The target was a bacterial HTH-like domain-containing protein.

Target sequence: MNVNELSEKLREMYRGASQGDAVVMVHLFGIKYANEIRESGASPKEIVLAAGMSESYGVEVNKGINLAKFVQVRT

Starting binder, an 89-residue minibinder: SKRERIAEALRKIRELLSRYAERSAATDDDDEKGKLFAEVVVSIYEVIKKLGVPVEEVESDIRSIAKENGIKPIDIATIIFILKARNAQ

The predicted pose of the binder on its target:
Amino acid sequence: MNVNELSEKLREMYRGASQGDAVVMVHLFGIKYANEIRESGASPKEIVLAAGMSESYGVEVNKGINLAKFVQVRT
Amino acid sequence: SKRERIAEALRKIRELLSRYAERSAATDDDDEKGKLFAEVVVSIYEVIKKLGVPVEEVESDIRSIAKENGIKPIDIATIIFILKARNAQ
Repeated sequence: MNVNELSEKLREMYRGASQGDAVVMVHLFGIKYANEIRESGASPKEIVLAAGMSESYGVEVNKGINLAKFVQVRT
Repeated sequence: SKRERIAEALRKIRELLSRYAERSAATDDDDEKGKLFAEVVVSIYEVIKKLGVPVEEVESDIRSIAKENGIKPIDIATIIFILKARNAQ
């Protein structure tokens, strides 16, 4: 997936969430798409900016990416 | 006893959350912050699993402890979400 496709997925998850859950969806996006993000070569900051979100959400995507490897190890 | 296991779990969780908050605040590296967050989530899960404590029994205390340490509401929400999701598996 490229940056534009990843940013669309992030936007869909963020905007589709109930009030109060939207920020957690940024962490879940990083978990769900960790491999695609790595293969894209794009930084978390590039992806969140392309989604129209603050650059500060980049660290939140990165938290999700790191959680994904622990989930993968345990399965 | 169950009460003793819960008390021990909360003691360990308090230490883990306090250390996460301190180490996360001590770095400006987003990659390091991400690693520290993953570490604390996994560590809390392992405490709960090892001591056989249901997440629901400690959830409100985890939220209170995290808030006391200045941990962001988004981190707290995700910690609880992940603990519940993995406990259901």

All structures and changes in binding described here were computed, not measured.

The first variant was F37->S, in the binder's second helix, where the phenylalanine lay against target H27, K63 and L67. The prediction was a large regression from the starting design, which stayed the reference. No reliable bound arrangement emerged, so the new contacts were unknown. Serine was probably too small and polar to replace the ring.

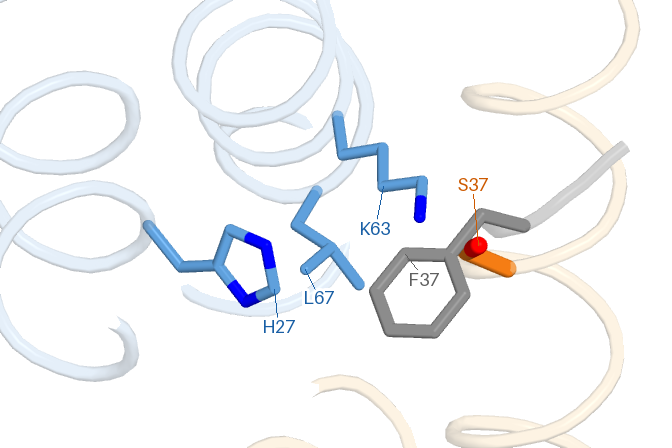
F37->S beside target H27, K63 and L67, with the old side chain in gray, the new one in orange and target residues in blue. In every panel, a dashed line is a polar contact in that particular model; the discussion ignores those that don't recur across predictions.

E39->K reversed a charge on the same helix, at a residue with no consistent target contact. Introduced into the binder, it had essentially no predicted effect on binding. The lysine did not engage the target either, which probably made the charge unimportant.

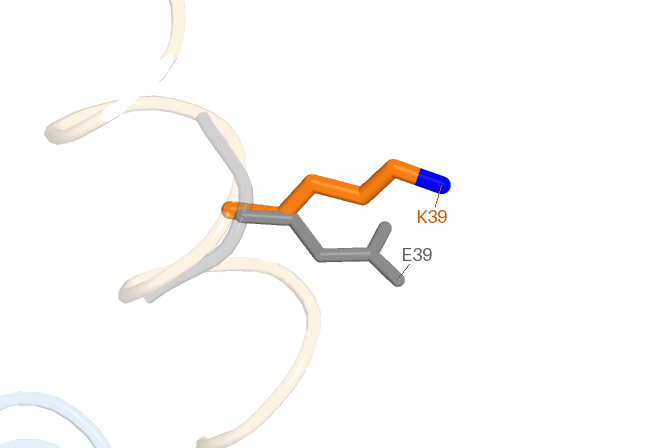
E39->K, with no target residue near enough to draw.

I74->K, in the binder's fourth helix, replaced an isoleucine touching target V23 and E60. What it produced was largely unaltered predicted binding. Lysine kept the V23 contact but formed no salt bridge with E60. Binder K72 also moved out of range of the like-charged target K63, to no evident benefit.

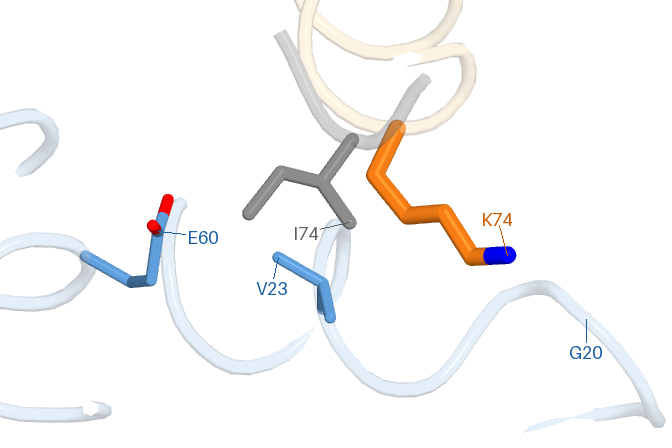
I74->K with target G20, V23 and E60.

Y45->D removed a second-helix tyrosine that had no lasting hold on the target. With this engineered in, the target was predicted to find the binder much the same partner. Aspartate made no regular contact either, suggesting that the position contributed little in this design.

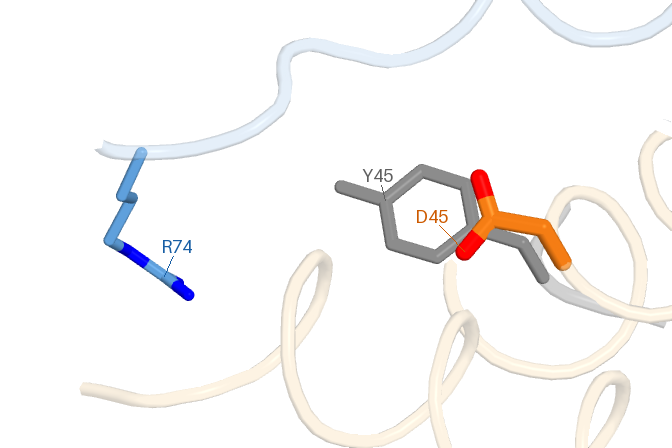
Y45->D with target R74.

I74->S again replaced the isoleucine that rested on target V23 and E60. It left the design a far stronger predicted binder and became the reference. Serine still touched V23 but not E60. Lysine had shed that same contact without a gain, so its loss alone was no explanation. A small polar side chain may simply have fitted this spot better than either bulky one.

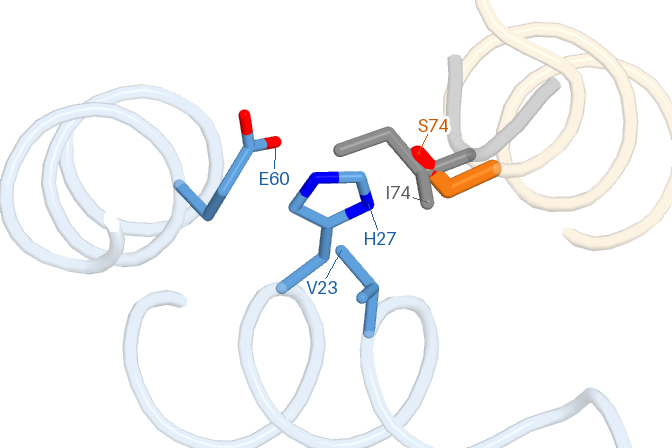
I74->S with target V23, H27 and E60.

S43->K changed a second-helix serine that lay outside the interface. Carrying it, the binder was about unchanged in predicted binding relative to the reference. Lysine stayed clear of the target too. A backbone hydrogen bond between binder D30 and target N62 disappeared, apparently at little cost.

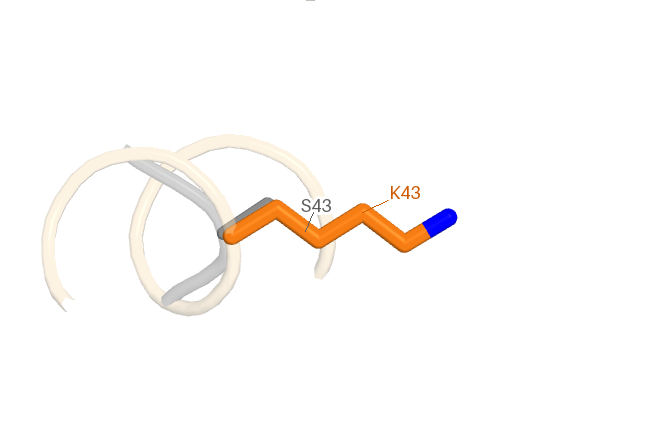
S43->K, with no target residue within drawing distance.

A38->S added a hydroxyl to a second-helix alanine nestled against target N66 and L67. The computed result was no real change from the reference. Serine kept both contacts and hydrogen-bonded to the backbone of N66. That bond may only have repaid the cost of taking the hydroxyl out of water.

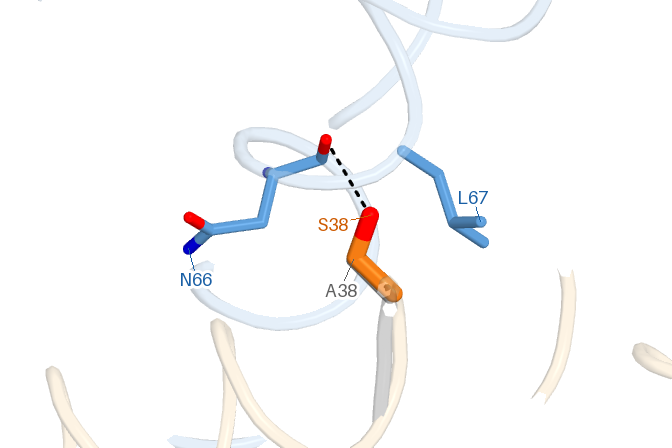
A38->S with target N66 and L67.

A38->G came together with F81->L, trimming both the alanine against target N66 and L67 and a fourth-helix phenylalanine against target L28. The pair improved predicted binding and joined S74 in the new reference. Glycine only grazed N66 and L67, leucine kept the L28 contact, and binder D75 now leaned against target K63. Less bulk may have let the helices settle closer, but neither substitution was tested alone.

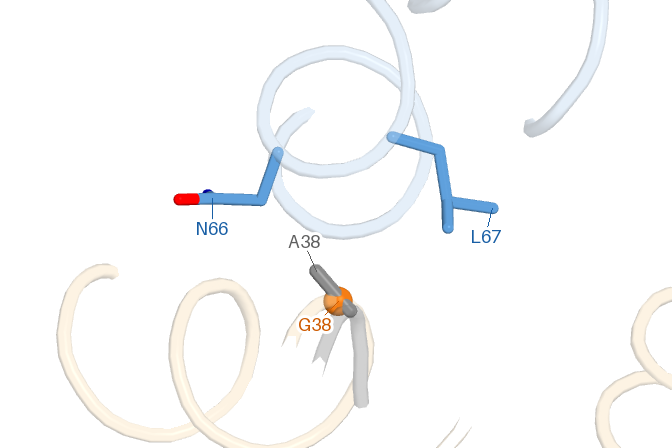
A38->G with target N66 and L67.

D30->S and K35->R both lay in the second helix. D30 had a salt bridge to target K45, a contact with V59 and a backbone hydrogen bond to N62, while binder K35 only brushed target N66. What the pair produced was about the same modelled binding. Serine lost K45 and V59 but kept the backbone bond and added a further hydrogen bond to N62. Arginine still only brushed N66, and binder V41 reached target F70. The salt bridge therefore seemed replaceable.

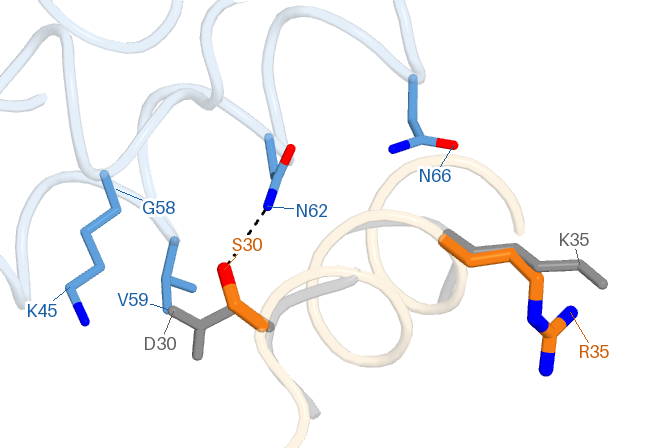
D30->S and K35->R with target K45, G58, V59, N62 and N66.

L17->I, at a first-helix position away from the interface, was paired with K35->R at the lysine skimming target N66. The target was expected to find this an essentially unchanged partner. Isoleucine made no regular contact and arginine stayed marginal, as might be expected of two conservative swaps.

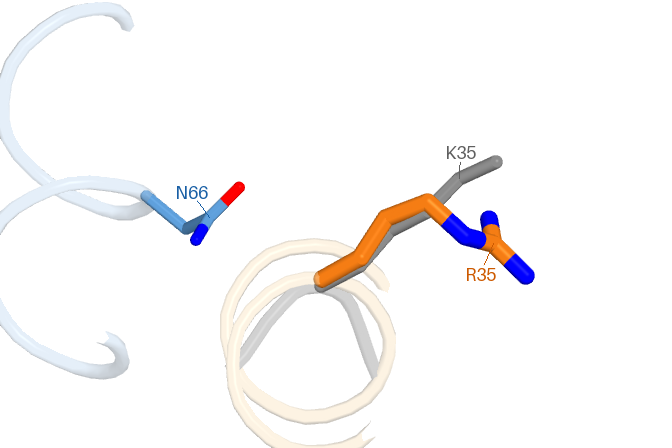
K35->R with target N66.

K35->R was next combined with V47->T, changing that same peripheral lysine and a second-helix valine with no consistent target contact. This left the design about an equally good binder in the prediction. Threonine stayed off the target, arginine grazed N66, and binder V41 again met target F70. Lysine and arginine appeared interchangeable at position 35.

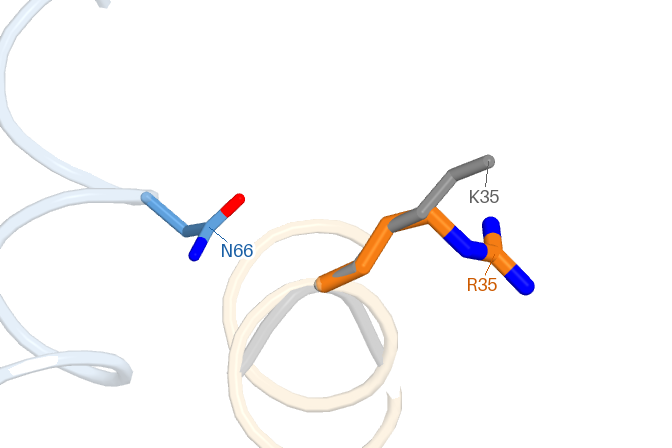
K35->R beside target N66.

S18->P in the first helix and I48->L in the second altered residues that did not engage the target. Carrying both, the binder was roughly unchanged in predicted binding. Neither new residue reached the target, although binder V41 met target F70 and binder I82 met target I31. Proline tends to disrupt helices, so this result offered little assurance about folding stability.

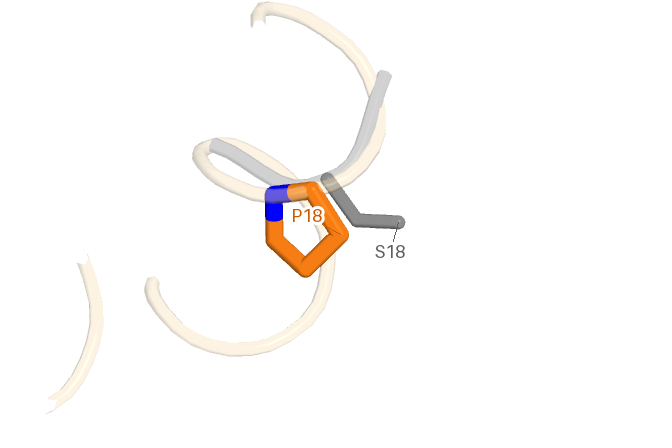
S18->P, with no target residue close enough to show.

T78->N and R86->Q changed the fourth helix. T78 touched and hydrogen-bonded to target H27, and R86 lay against target F70 and hydrogen-bonded to its backbone. The computed outcome was a large regression from the reference, and the binder could not be placed with confidence. Both replacements could form hydrogen bonds, but perhaps lacked the necessary shape or reach. Either or both could have been responsible.

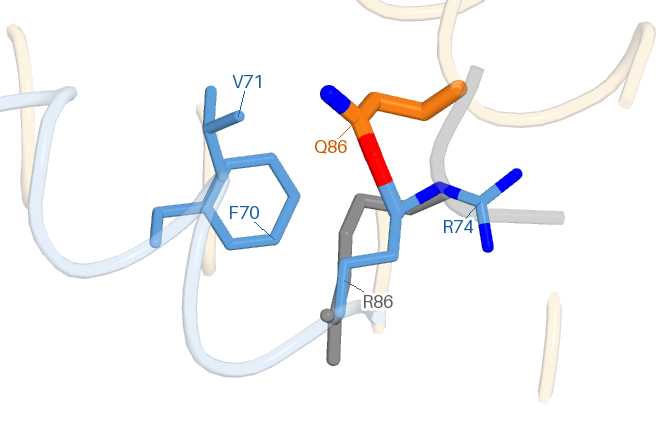
R86->Q with target F70, V71 and R74.

F37->E put an acid in place of the ring that, in this reference, rested on target K63 and L67. Its introduction severely impaired predicted binding. Glutamate touched only L67 and made no salt bridge with K63. Binder D30 lost its bonds to target K45 and N62, and binder K33 left target V59, while binder I82 gained target I31 and L67. As with serine, the likely problem was losing a large hydrophobic side chain.

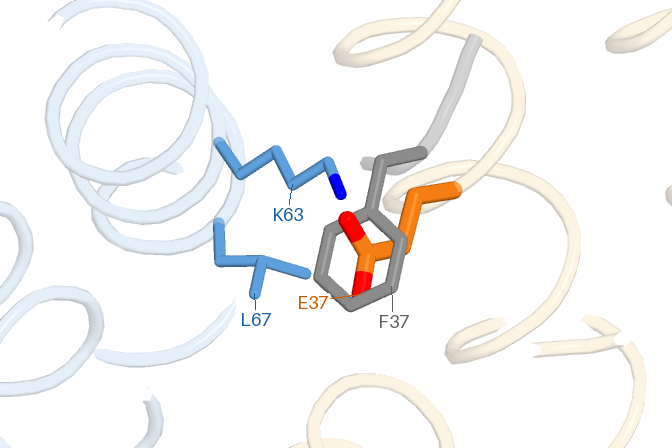
F37->E with target K63 and L67.

D30->R was combined with L81->F, reversing the charge of the aspartate that contacted target K45, V59 and N62, and restoring the ring at the leucine against target L28. What they produced was far weaker predicted binding. Arginine exchanged the K45 salt bridge for one with target E55 and kept V59 and N62, and phenylalanine still touched L28. These contacts did not explain the drop. A positive charge near K45, renewed bulk at binder position 81, or both might have been the cause.

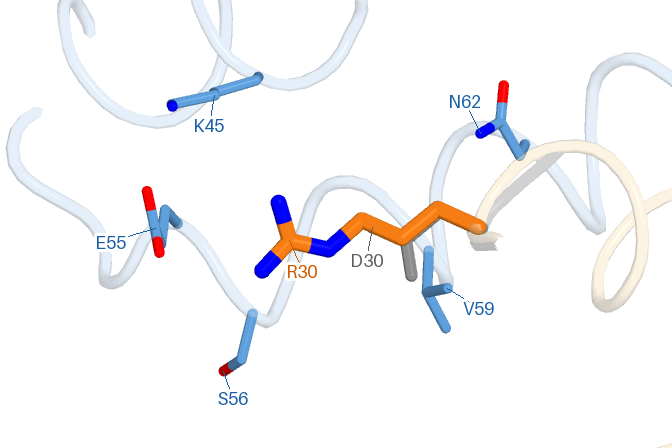
D30->R with target K45, E55, S56, V59 and N62.

G34->L and K35->L placed adjacent leucines in the second helix, where glycine had lightly touched target N62, K63 and N66, and lysine had grazed N66. The target was predicted to find this a much looser partner, and no dependable complex was obtained. A glycine so near the target probably left no room for leucine, though the loss of the lysine could also have mattered.

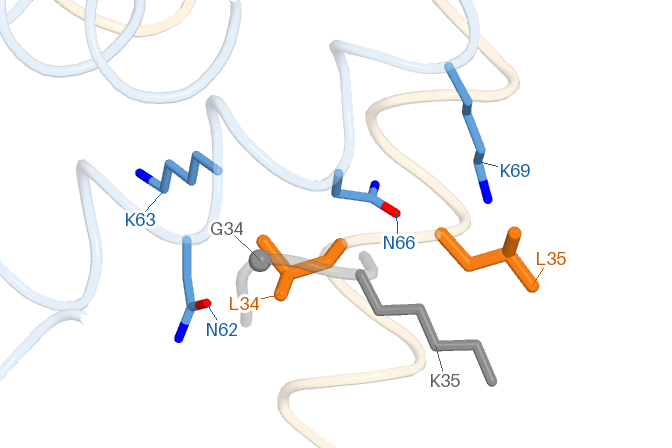
G34->L and K35->L with target N62, K63, N66 and K69.

G38->T and Y45->M replaced the glycine skimming target N66 and L67 and the tyrosine that by now lay against target F70. They left the design a far weaker predicted binder. Threonine pressed on N66, L67 and F70 and hydrogen-bonded to the L67 backbone, while methionine only grazed target V71. Binder I82 shifted from target F70 to L67, binder D30 lost its salt bridge, and binder D75 no longer leaned against target K63. The branched threonine may have wedged the surfaces apart, but its effect could not be separated from losing the tyrosine.

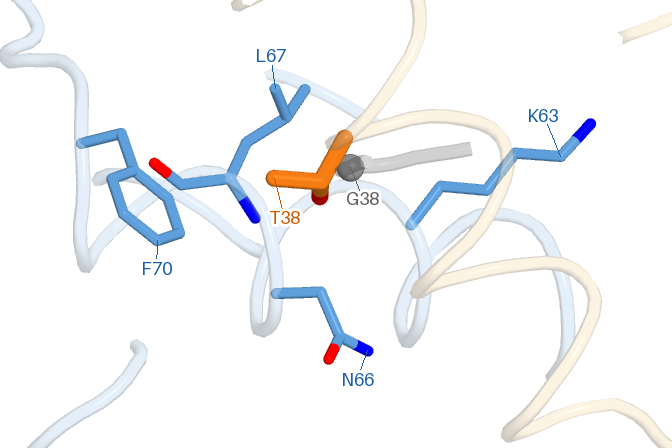
G38->T with target K63, N66, L67 and F70.

The best design overall carried I74->S, A38->G and F81->L. It was predicted to bind far better than the starting design, with a confidently modelled interface.

Final sequence: SKRERIAEALRKIRELLSRYAERSAATDDDDEKGKLFGEVVVSIYEVIKKLGVPVEEVESDIRSIAKENGIKPSDIATIILILKARNAQ

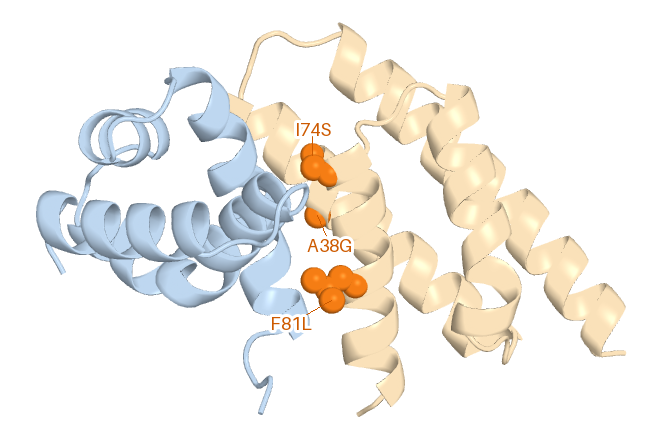
The final complex, with the target in pale blue, the binder in pale orange and side chains that differ from the start as orange spheres.

The predictions favored a binder that covered the target's hydrophobic patches using its second and fourth helices. The clearest requirement was a large nonpolar side chain, F37, over target K63 and L67. Binder V41 also met L67, while binder V42, Y45, I82 and R86 gathered around target F70. Small residues were favored at close approaches: serine at binder position 74 beside target V23 and, on evidence from paired substitutions, glycine at 34 and 38, with leucine at 81 against target L28.

Among polar contacts, the predictions favored keeping binder T78 at target H27 and binder R86 at the F70 backbone, though these were only tested together. Binder K72 and D75 formed salt bridges with target E60 and K63 but were never varied, and binder position 30, near target N62, tolerated aspartate or serine. The predictions argued against polar replacements for F37 and, less certainly, against bulk at 34 or 38 and arginine at 30. Changes away from the interface gained nothing, and an extra hydrogen bond did not by itself improve predicted binding.